The target is a plasmid transfer protein from Enterobacteriaceae.

Target sequence: MNPIITAHQEIVIENSVRYIELLKSEATKILDEYWETWKARNQLISQTTYANGGKFMPGRFAPVFRKVGSSQKLTIVWKDFSPRFKNKIEHHGVVVKPKLGGYSVSCFKNALDWELEMIQETENKIKPIRDLLAEYHQRKLADIKRLEKLKRLI

Starting nanobody, numbered sequentially along the chain: QVQLQESGGGLVQAGSSLRLACAATGSTSSITSVGWYRQAPGKQRGMVAIITRRGKAFYADSVKGRFTISRDNAKNTVYLQMNSLKPEDTATYYCHALTFNGAFEDATEENYWGQGTQVTVSS

Modelled complex:
């Protein structure tokens, strides 16, 4: 085995891992800002609605990191946290399925106007990060397979 | 774990000012927001003001323009400046800290409360 060839391949894999970590760190700032504001607005709405005897109508949608599949690909999805279940089992929200071309207004049924504005602003920021996370994950997998093949053929 | 200590309550005349402080100790880097809540006898605990880690502030309608929430990150302390106090502001004021990492599916959020400080506004 030529150790220079395998060392080069290991460096390439390490760079992809590092870029995924940097992308996750940047997305975390965006997601935290959404969650902080979203939680504060829900609390304000709850207090106003309760004081006036009205129906509580909190925001429903928030973004989360998700690891998917056997390869543990890191991505960012939207979840619907509205109470929809009758059997009182607490839930972690339901994943919102994107449509062709990604997330659009129609993906967020019954979103409140303030929430839809936040969703659109946040999705504009996280979509390019989600795309890059997918790209570097795919590069990492391909390079791991290449390294394994090199180790077996030599 | 987060511990919260309130101070600055007391008895004042209507129209006066008070400044509440909430000092946080422990795992304070995980705090995402700090707020003030109040509860008068026979009423439910209600939100007064919330400040996020990034400094965005939210207020109940009943206190807008009279109360200001602020944050000193170096001291891990959140302040509530209460101006033009009314008898209706009489309550026990509680500091609340939220820790969360809700951006992850396995995230948990934790709610921490102080023991409260009494504010009494006489007419």
């Amino acid at each position: 085995m030529n150790p220079i060839i395998t060392a080069h391949q290991e460096i390439v894999i390490e760079n992809s891992v590092r870029y995924i970590e940097l992308l996750k760190s940047e997305a975390t700032k965006i997601l935290d800002e959404y969650w902080e504001t979203w939680k504060a607005r829900n609390q304000l709405i709850s207090q106003t609605t309760y004081a006036n005897g009205g129906k509580f109508m909190p925001g429903r949608f928030a973004p989360v990191f998700r690891k998917v599949g056997s390869s543990q690909k890191l991505t960012i999805v939207w979840k619907d946290f509205s109470p929809r279940f009758k059997n009182k089992i607490e839930h972690h929200g339901v994943v919102v399925k994107p449509k062709l071309g990604g997330y659009s207004v129609s993906c967020f049924k019954n979103a409140l106007d303030w929430e839809l504005e936040m969703i659109q602003e946040t999705e504009n920021k996280i979509k390019p990060i989600r795309d890059l996370l997918a790209e570097y994950h795919q590069r990492k997998l391909a390079d791991i397979k290449r390294l394994e093949k090199l180790k077996r053929l030599i | 774990q987060v511990q919260l200590q309130e101070s600055g309550g007391g008895l004042v005349q209507a129209g006066s000012s008070l400044r509440l402080a909430c000092a946080a100790t422990g795992s304070t880097s995980s705090i995402t927001s700090v707020g003030w809540y109040r509860q008068a006898p026979g009423k439910q605990r209600g939100m007064v003001a919330i400040i996020t880690r990034r400094g965005k502030a939210f207020y109940a309608d009943s206190v807008k323009g009279r109360f200001t929430i602020s944050r000193d990150n170096a001291k891990n302390t959140v302040y509530l400046q209460m101006n033009s106090l009314k008898p209706e502001d009489t309550a026990t004021y509680y500091c609340h800290a939220l820790t969360f990492n809700g951006a992850f599916e396995d995230a948990t959020e934790e709610n921490y409360w102080g023991q409260g400080t009494q504010v009494t506004v006489s007419s």

None of these binders has been made or tested, and all structures and binding effects are predictions.

Problem: Is the variant with p.Arg54Gly and p.Glu109Asn predicted to gain or lose affinity for the target?

Solution: It gains predicted affinity and becomes the parent sequence. In CDR2, Arg54 forms a salt bridge with target Glu36, rests against Glu33 and hydrogen-bonds to the Lys29 backbone, whereas glycine only grazes Glu33. In CDR3, asparagine gives up Glu109's salt bridge with target Lys39. Lost contacts do not explain a gain, and this design alone cannot say which mutation is responsible.

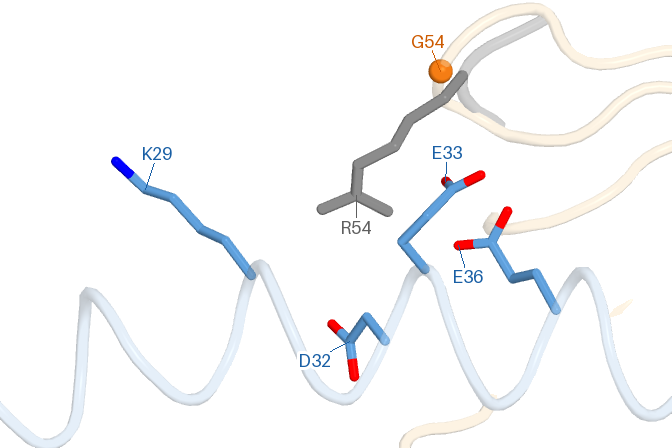
The p.Arg54Gly site near target Lys29, Asp32, Glu33 and Glu36, with the old side chain gray, the new one orange and target residues blue. In every panel, a dashed line is a polar contact in that particular model; a bond that most other predictions lack is treated as absent in the text.

Problem: Does p.Phe104Tyr bring about stronger predicted binding than the parent sequence?

Solution: No, predicted binding weakens sharply, and the parent stays. Phe104 in CDR3 lies against target Lys24 and Phe65. The tyrosine variant cannot be placed reliably on the target, so its contacts are unknown. The added hydroxyl may be too polar or bulky for this spot.

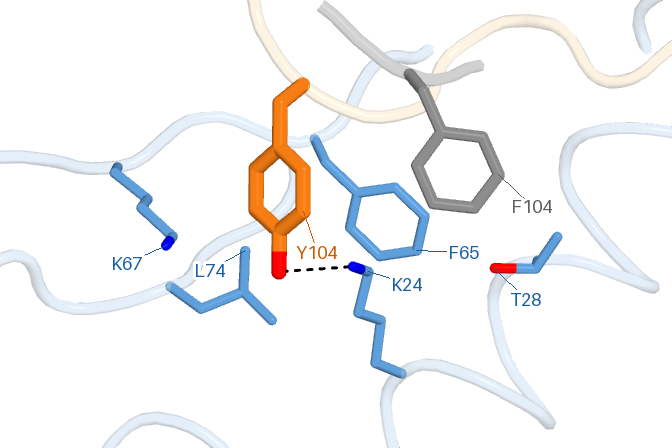
The p.Phe104Tyr site with target Lys24, Thr28, Phe65, Lys67 and Leu74.

Problem: Does p.Asn109Glu compromise modelled binding relative to the parent sequence?

Solution: No, it is a predicted improvement and is carried forward. Asparagine hardly reaches target Lys39, while the longer, negative glutamate restores the salt bridge. The binder now differs from the start only by p.Arg54Gly, so the earlier gain can be credited to the glycine, perhaps because it relieves crowding or lets CDR2 bend.

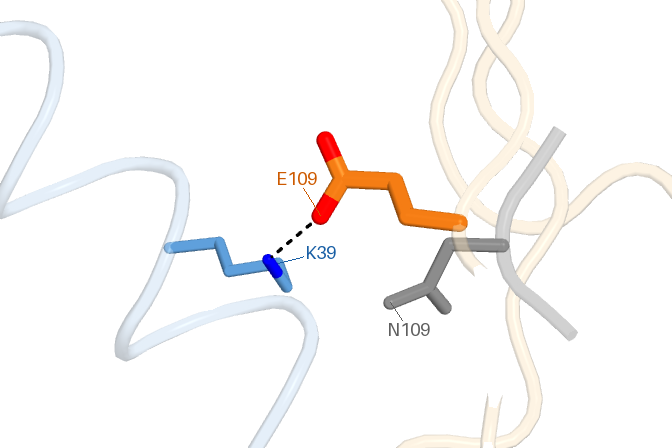
The p.Asn109Glu site with target Lys39.

Problem: What is the predicted binding outcome of p.Ala103Trp?

Solution: A reduction, so the alanine stays. Ala103 in CDR3 sits against target Leu31 and Phe65 and shares a backbone hydrogen bond with Phe65. Tryptophan keeps these contacts, reaches Trp35 and hydrogen-bonds to Asp32, while binder Phe104 picks up target Lys67 and Leu74. The extra contact does not help, possibly because the large ring forces the loop into a less comfortable position.

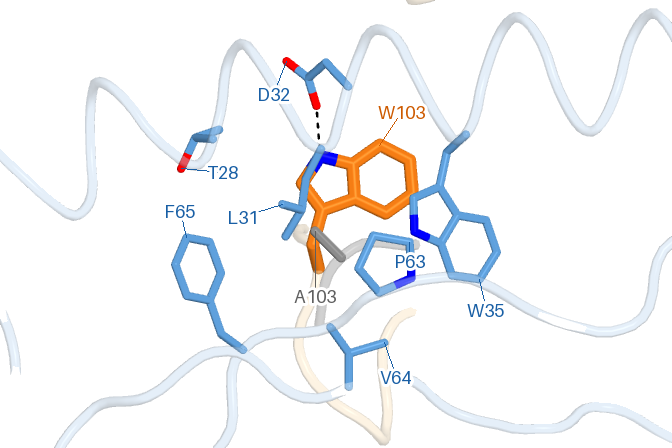
The p.Ala103Trp site with target Leu31, Asp32, Trp35 and Phe65.

Problem: Is p.Leu98Asp expected to give the target a stronger partner than the parent sequence?

Solution: No, a roughly equivalent one is predicted, and the parent is kept. Leu98 in CDR3 only brushes target Lys39, and aspartate forms a salt bridge with it. That lysine already pairs with binder Glu109, so a further acid may add too little to repay the cost of shedding its water.

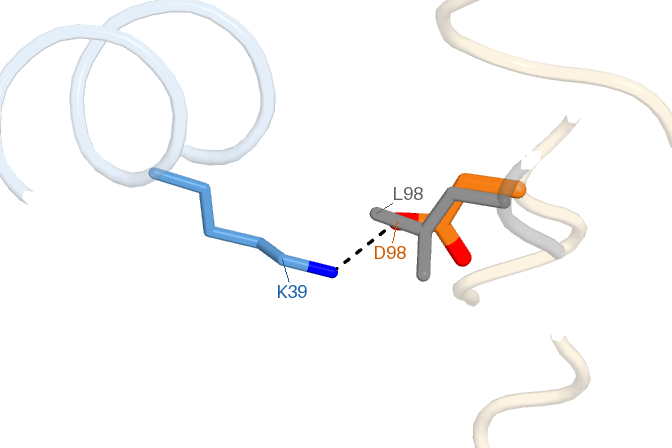
The p.Leu98Asp site with target Lys39.

Problem: What do p.Leu98Phe and p.Gly102Glu together do to the binder's computed affinity?

Solution: They lower it greatly, and neither is kept. Phenylalanine presses against target Lys39, which leucine just skims. Gly102 in CDR3 lightly touches target Trp35, Pro63 and Val64, whereas glutamate makes a salt bridge with Lys24. Binder Phe104 also gains target Leu74. These contacts look favorable and leave the drop unexplained. The loop may need glycine's flexibility, but the two effects cannot be separated.

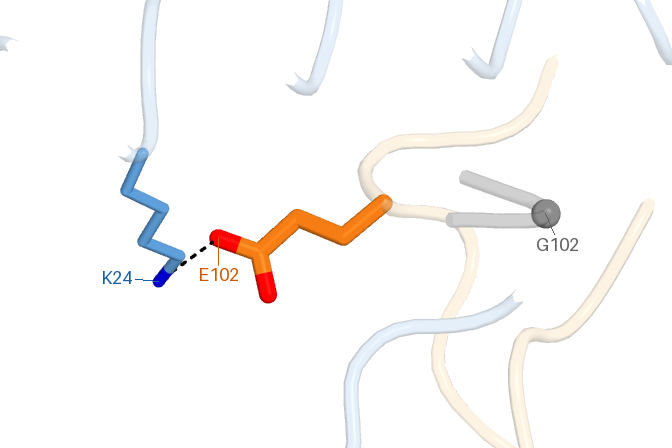
The p.Gly102Glu site with target Lys24, the old binder laid onto the new pose.

Problem: Does the p.Tyr59Phe variant gain or lose predicted affinity?

Solution: Neither; predicted affinity is about the same, and Tyr59 remains. With or without its hydroxyl, this CDR2 ring makes only glancing contact with target Leu44, so it probably contributes little to the interface.

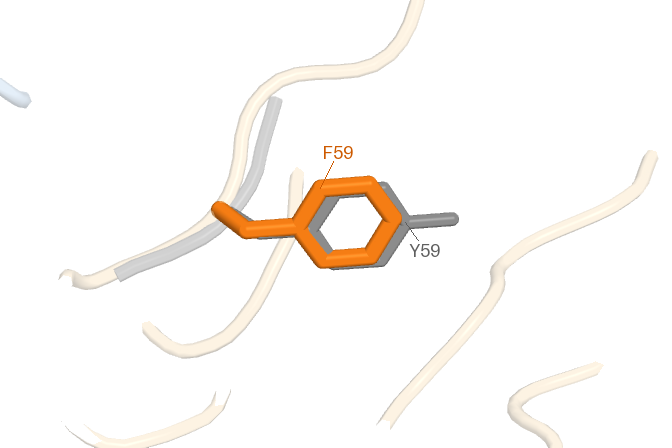
The p.Tyr59Phe site, with no target residue close enough to be drawn.

Problem: Does p.Thr108Val lead to stronger computed binding than the parent sequence?

Solution: No, computed binding roughly matches the parent, which is retained. The mutation swaps a hydroxyl for a methyl group in CDR3. Neither residue touches the target consistently, which likely explains the indifference.

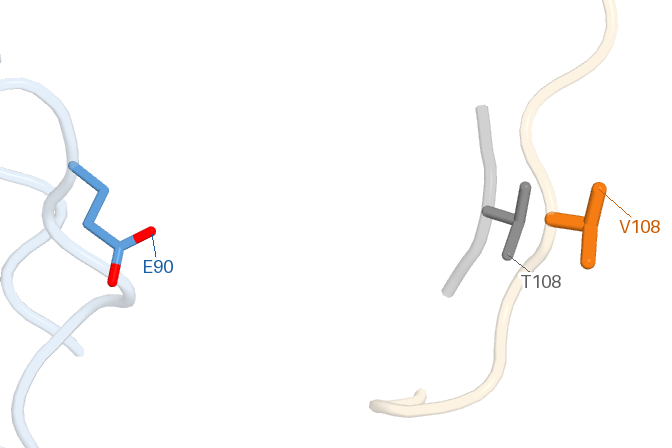
The p.Thr108Val site with target Glu90.

Problem: Do p.Thr52Ser and p.Leu98Lys compromise predicted binding?

Solution: Yes, they compromise it, and both are dropped. Serine in CDR2 keeps threonine's contact with target Glu36 and hydrogen-bonds to Glu33. Lys98 forms a salt bridge with Glu36 but brings a positive charge close to target Lys39, which leucine merely grazes. Binder Thr32 and Ser33 gain hydrogen bonds to Glu36, while Arg53 loses its backbone bond there and Ile50 leaves target Ala40 and Gln43. Repulsion or looser packing could be the cause, and neither mutation can be singled out.

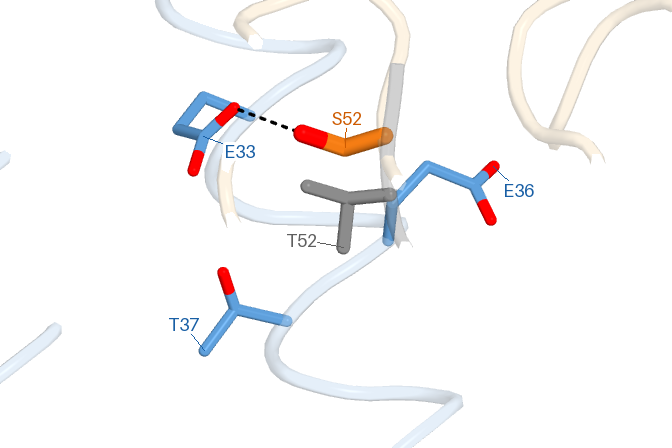
The p.Thr52Ser site with target Glu33, Glu36 and Thr37.

Problem: What binding outcome is predicted for p.Thr52Ala with p.Phe58Ser?

Solution: A large reduction, leaving the parent sequence in place. In CDR2, Thr52 rests on target Glu36, and Phe58 covers Thr37, Ala40 and Arg41 along the same helix. With both side chains shortened, no dependable bound arrangement emerges. Losing the broad aromatic surface is a plausible cause, although losing threonine's hydroxyl and methyl may also matter.

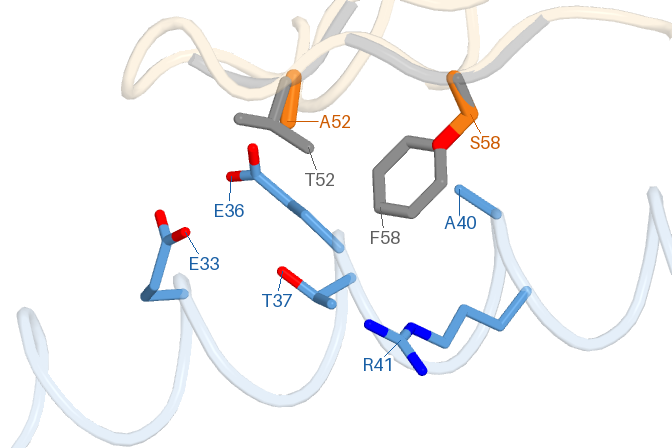
The p.Phe58Ser and p.Thr52Ala sites with target Glu33, Glu36, Thr37, Ala40 and Arg41, the variant laid onto the earlier design's pose.

Problem: Would p.Ala103Phe give the target a stronger partner, according to the predictions?

Solution: No, a weaker one, so Ala103 is retained. Phenylalanine keeps alanine's contacts with target Leu31 and Phe65 and adds Thr28, Asp32 and Trp35. Binder Phe104 again reaches target Lys67 and Leu74, but salt bridges break from binder Arg53 to target Glu36 and from binder Glu105 to target Lys79. As with tryptophan, a large ring here seems to disturb the surrounding fit.

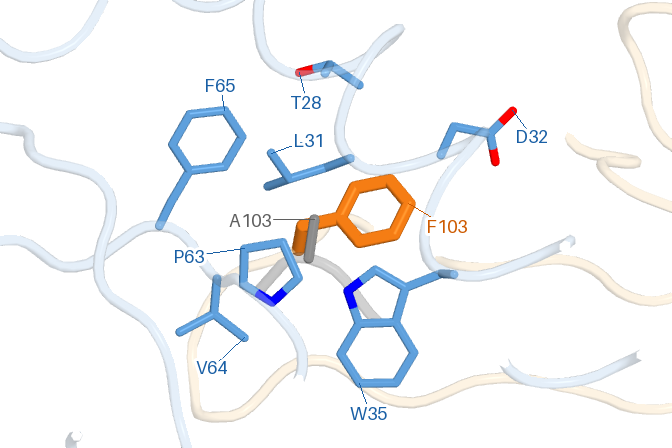
The p.Ala103Phe site with target Thr28, Leu31, Asp32, Trp35 and Phe65.

Problem: What does p.Thr32Pro do to the binder's predicted affinity?

Solution: It raises it, and this design becomes the parent sequence. Thr32 in CDR1 lies against target Glu36, which proline scarcely touches. Elsewhere, the backbone of binder Gly54 gains a hydrogen bond to target Glu33, and binder Leu98 settles onto target Lys39. Proline restricts the backbone, so it may hold CDR1 in a shape that lets the neighboring loops sit better.

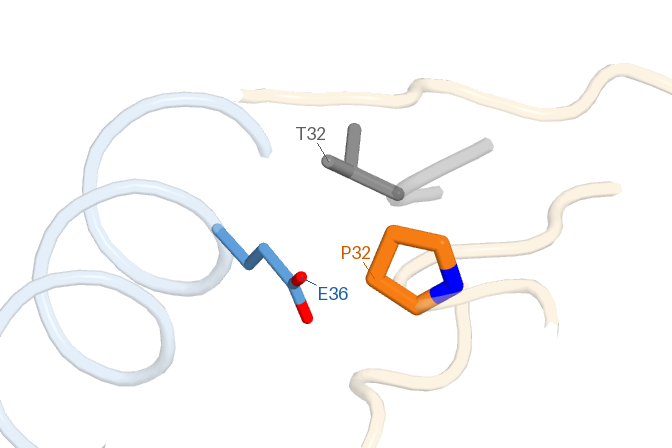
The p.Thr32Pro site with target Glu36.

Problem: Is the p.Arg53Asn variant expected to gain or lose affinity?

Solution: Neither; predicted affinity hardly moves, and Arg53 stays. This CDR2 arginine packs against target Asp32 and Glu36 and forms salt bridges with both. Asparagine keeps only the backbone hydrogen bond to Glu36. Binder Phe100 gains contact with that glutamate, while binder Lys56 leaves target Thr37. The salt bridges appear dispensable, perhaps because water competes well for these charges.

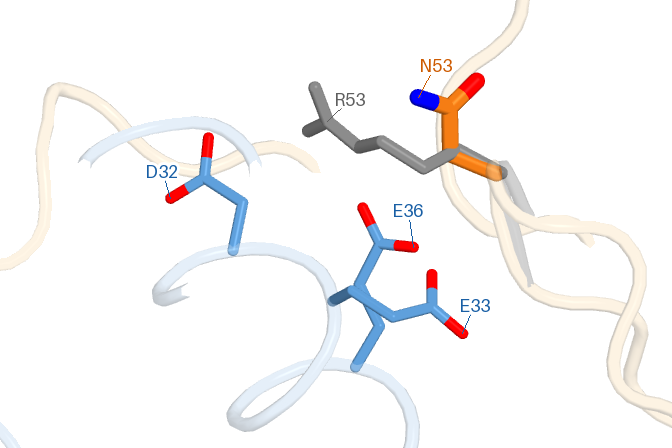
The p.Arg53Asn site with target Asp32, Glu33 and Glu36.

Problem: Does p.Phe100Trp produce stronger modelled binding than the parent sequence?

Solution: No, modelled binding is about level with the parent, which is kept. Phe100 in CDR3 rests on target Trp35. Tryptophan does too and extends to Lys39, while binder Lys56 loses target Thr37. Either ring seems sufficient to cover Trp35.

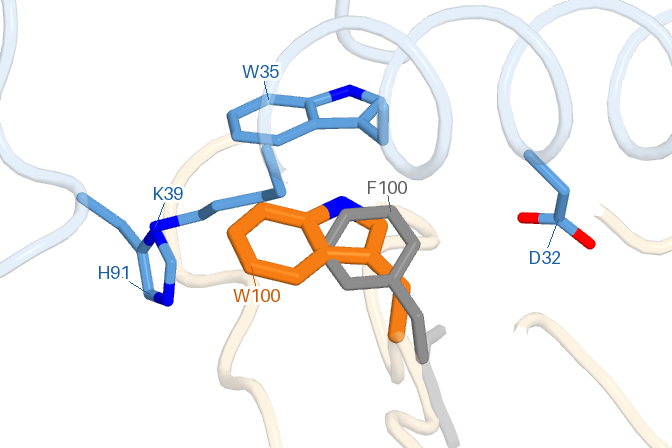
The p.Phe100Trp site with target Asp32, Trp35, Lys39 and His91.

Problem: Do p.Pro32Phe and p.Glu105Asp compromise computed binding?

Solution: Yes, severely, and neither is adopted. Where proline grazes target Glu36, phenylalanine lies across Asp32, Trp35 and Glu36. Glu105 in CDR3 forms salt bridges with target Arg66 and Lys79, but the shorter aspartate holds only Lys79. Other contacts shift too: binder Ser33 leaves target Glu36, Thr52 loses its hydrogen bond to target Glu33, and Met47 trades packing on target Gln43 for Gln47. Added bulk in CDR1, shorter reach in CDR3, or both could be responsible.

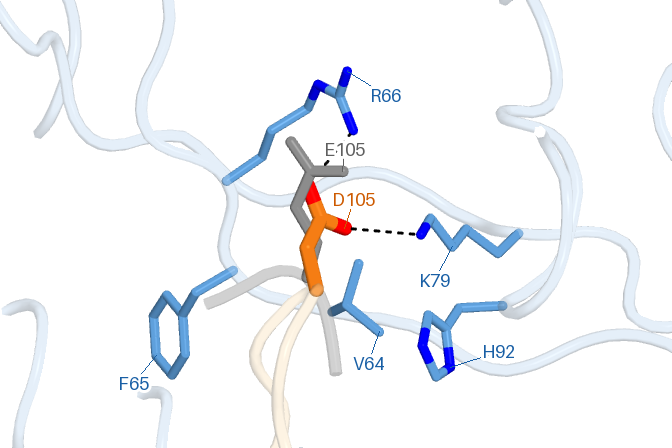
The p.Glu105Asp site with target Val64, Phe65, Arg66, Lys79 and His92.

The best design overall carries p.Thr32Pro and p.Arg54Gly. It is predicted to bind far better than the starting nanobody, with moderate confidence in the modelled interface.

Final sequence: QVQLQESGGGLVQAGSSLRLACAATGSTSSIPSVGWYRQAPGKQRGMVAIITRGGKAFYADSVKGRFTISRDNAKNTVYLQMNSLKPEDTATYYCHALTFNGAFEDATEENYWGQGTQVTVSS

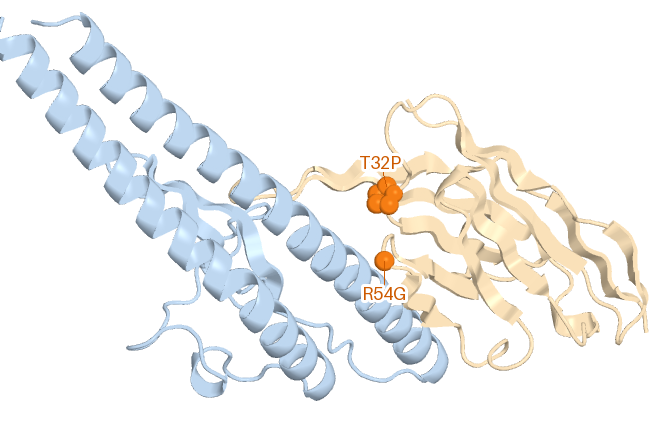
The final complex, with the target pale blue, the binder pale orange and side chains that differ from the start shown as orange spheres.

The predictions favor a binder that covers the target's helix from Asp32 to Gln47 and reaches the nearby strands. Along the helix, binder Tyr37, Met47, Ile50 and Phe58 supply aromatic and nonpolar surface to the stretch from target Thr37 to Leu44. Binder Thr52 meets target Glu33 and Glu36, and either phenylalanine or tryptophan at 100 covers target Trp35. Proline at binder position 32 and glycine at 54 are favored, apparently for loop shape more than side-chain contact.

The target's basic residues suit glutamates: binder Glu109 for Lys39 and, less certainly, Glu105 for Arg66 and Lys79. Binder position 104, which lies against target Lys67 in the final model, favors phenylalanine, and 103 favors the small alanine.

The predictions argue against tyrosine at binder position 104, large rings at 103 and asparagine at 109. Replacing Gly102, shrinking Thr52 or Phe58, shortening Glu105, or placing phenylalanine at 32 or lysine or phenylalanine at 98 also calls for caution, although each appears only in a double mutation. Binder positions 53, 59 and 108 tolerate the changes tried, as does 98 with aspartate, and an added contact or salt bridge does not by itself bring better predicted binding.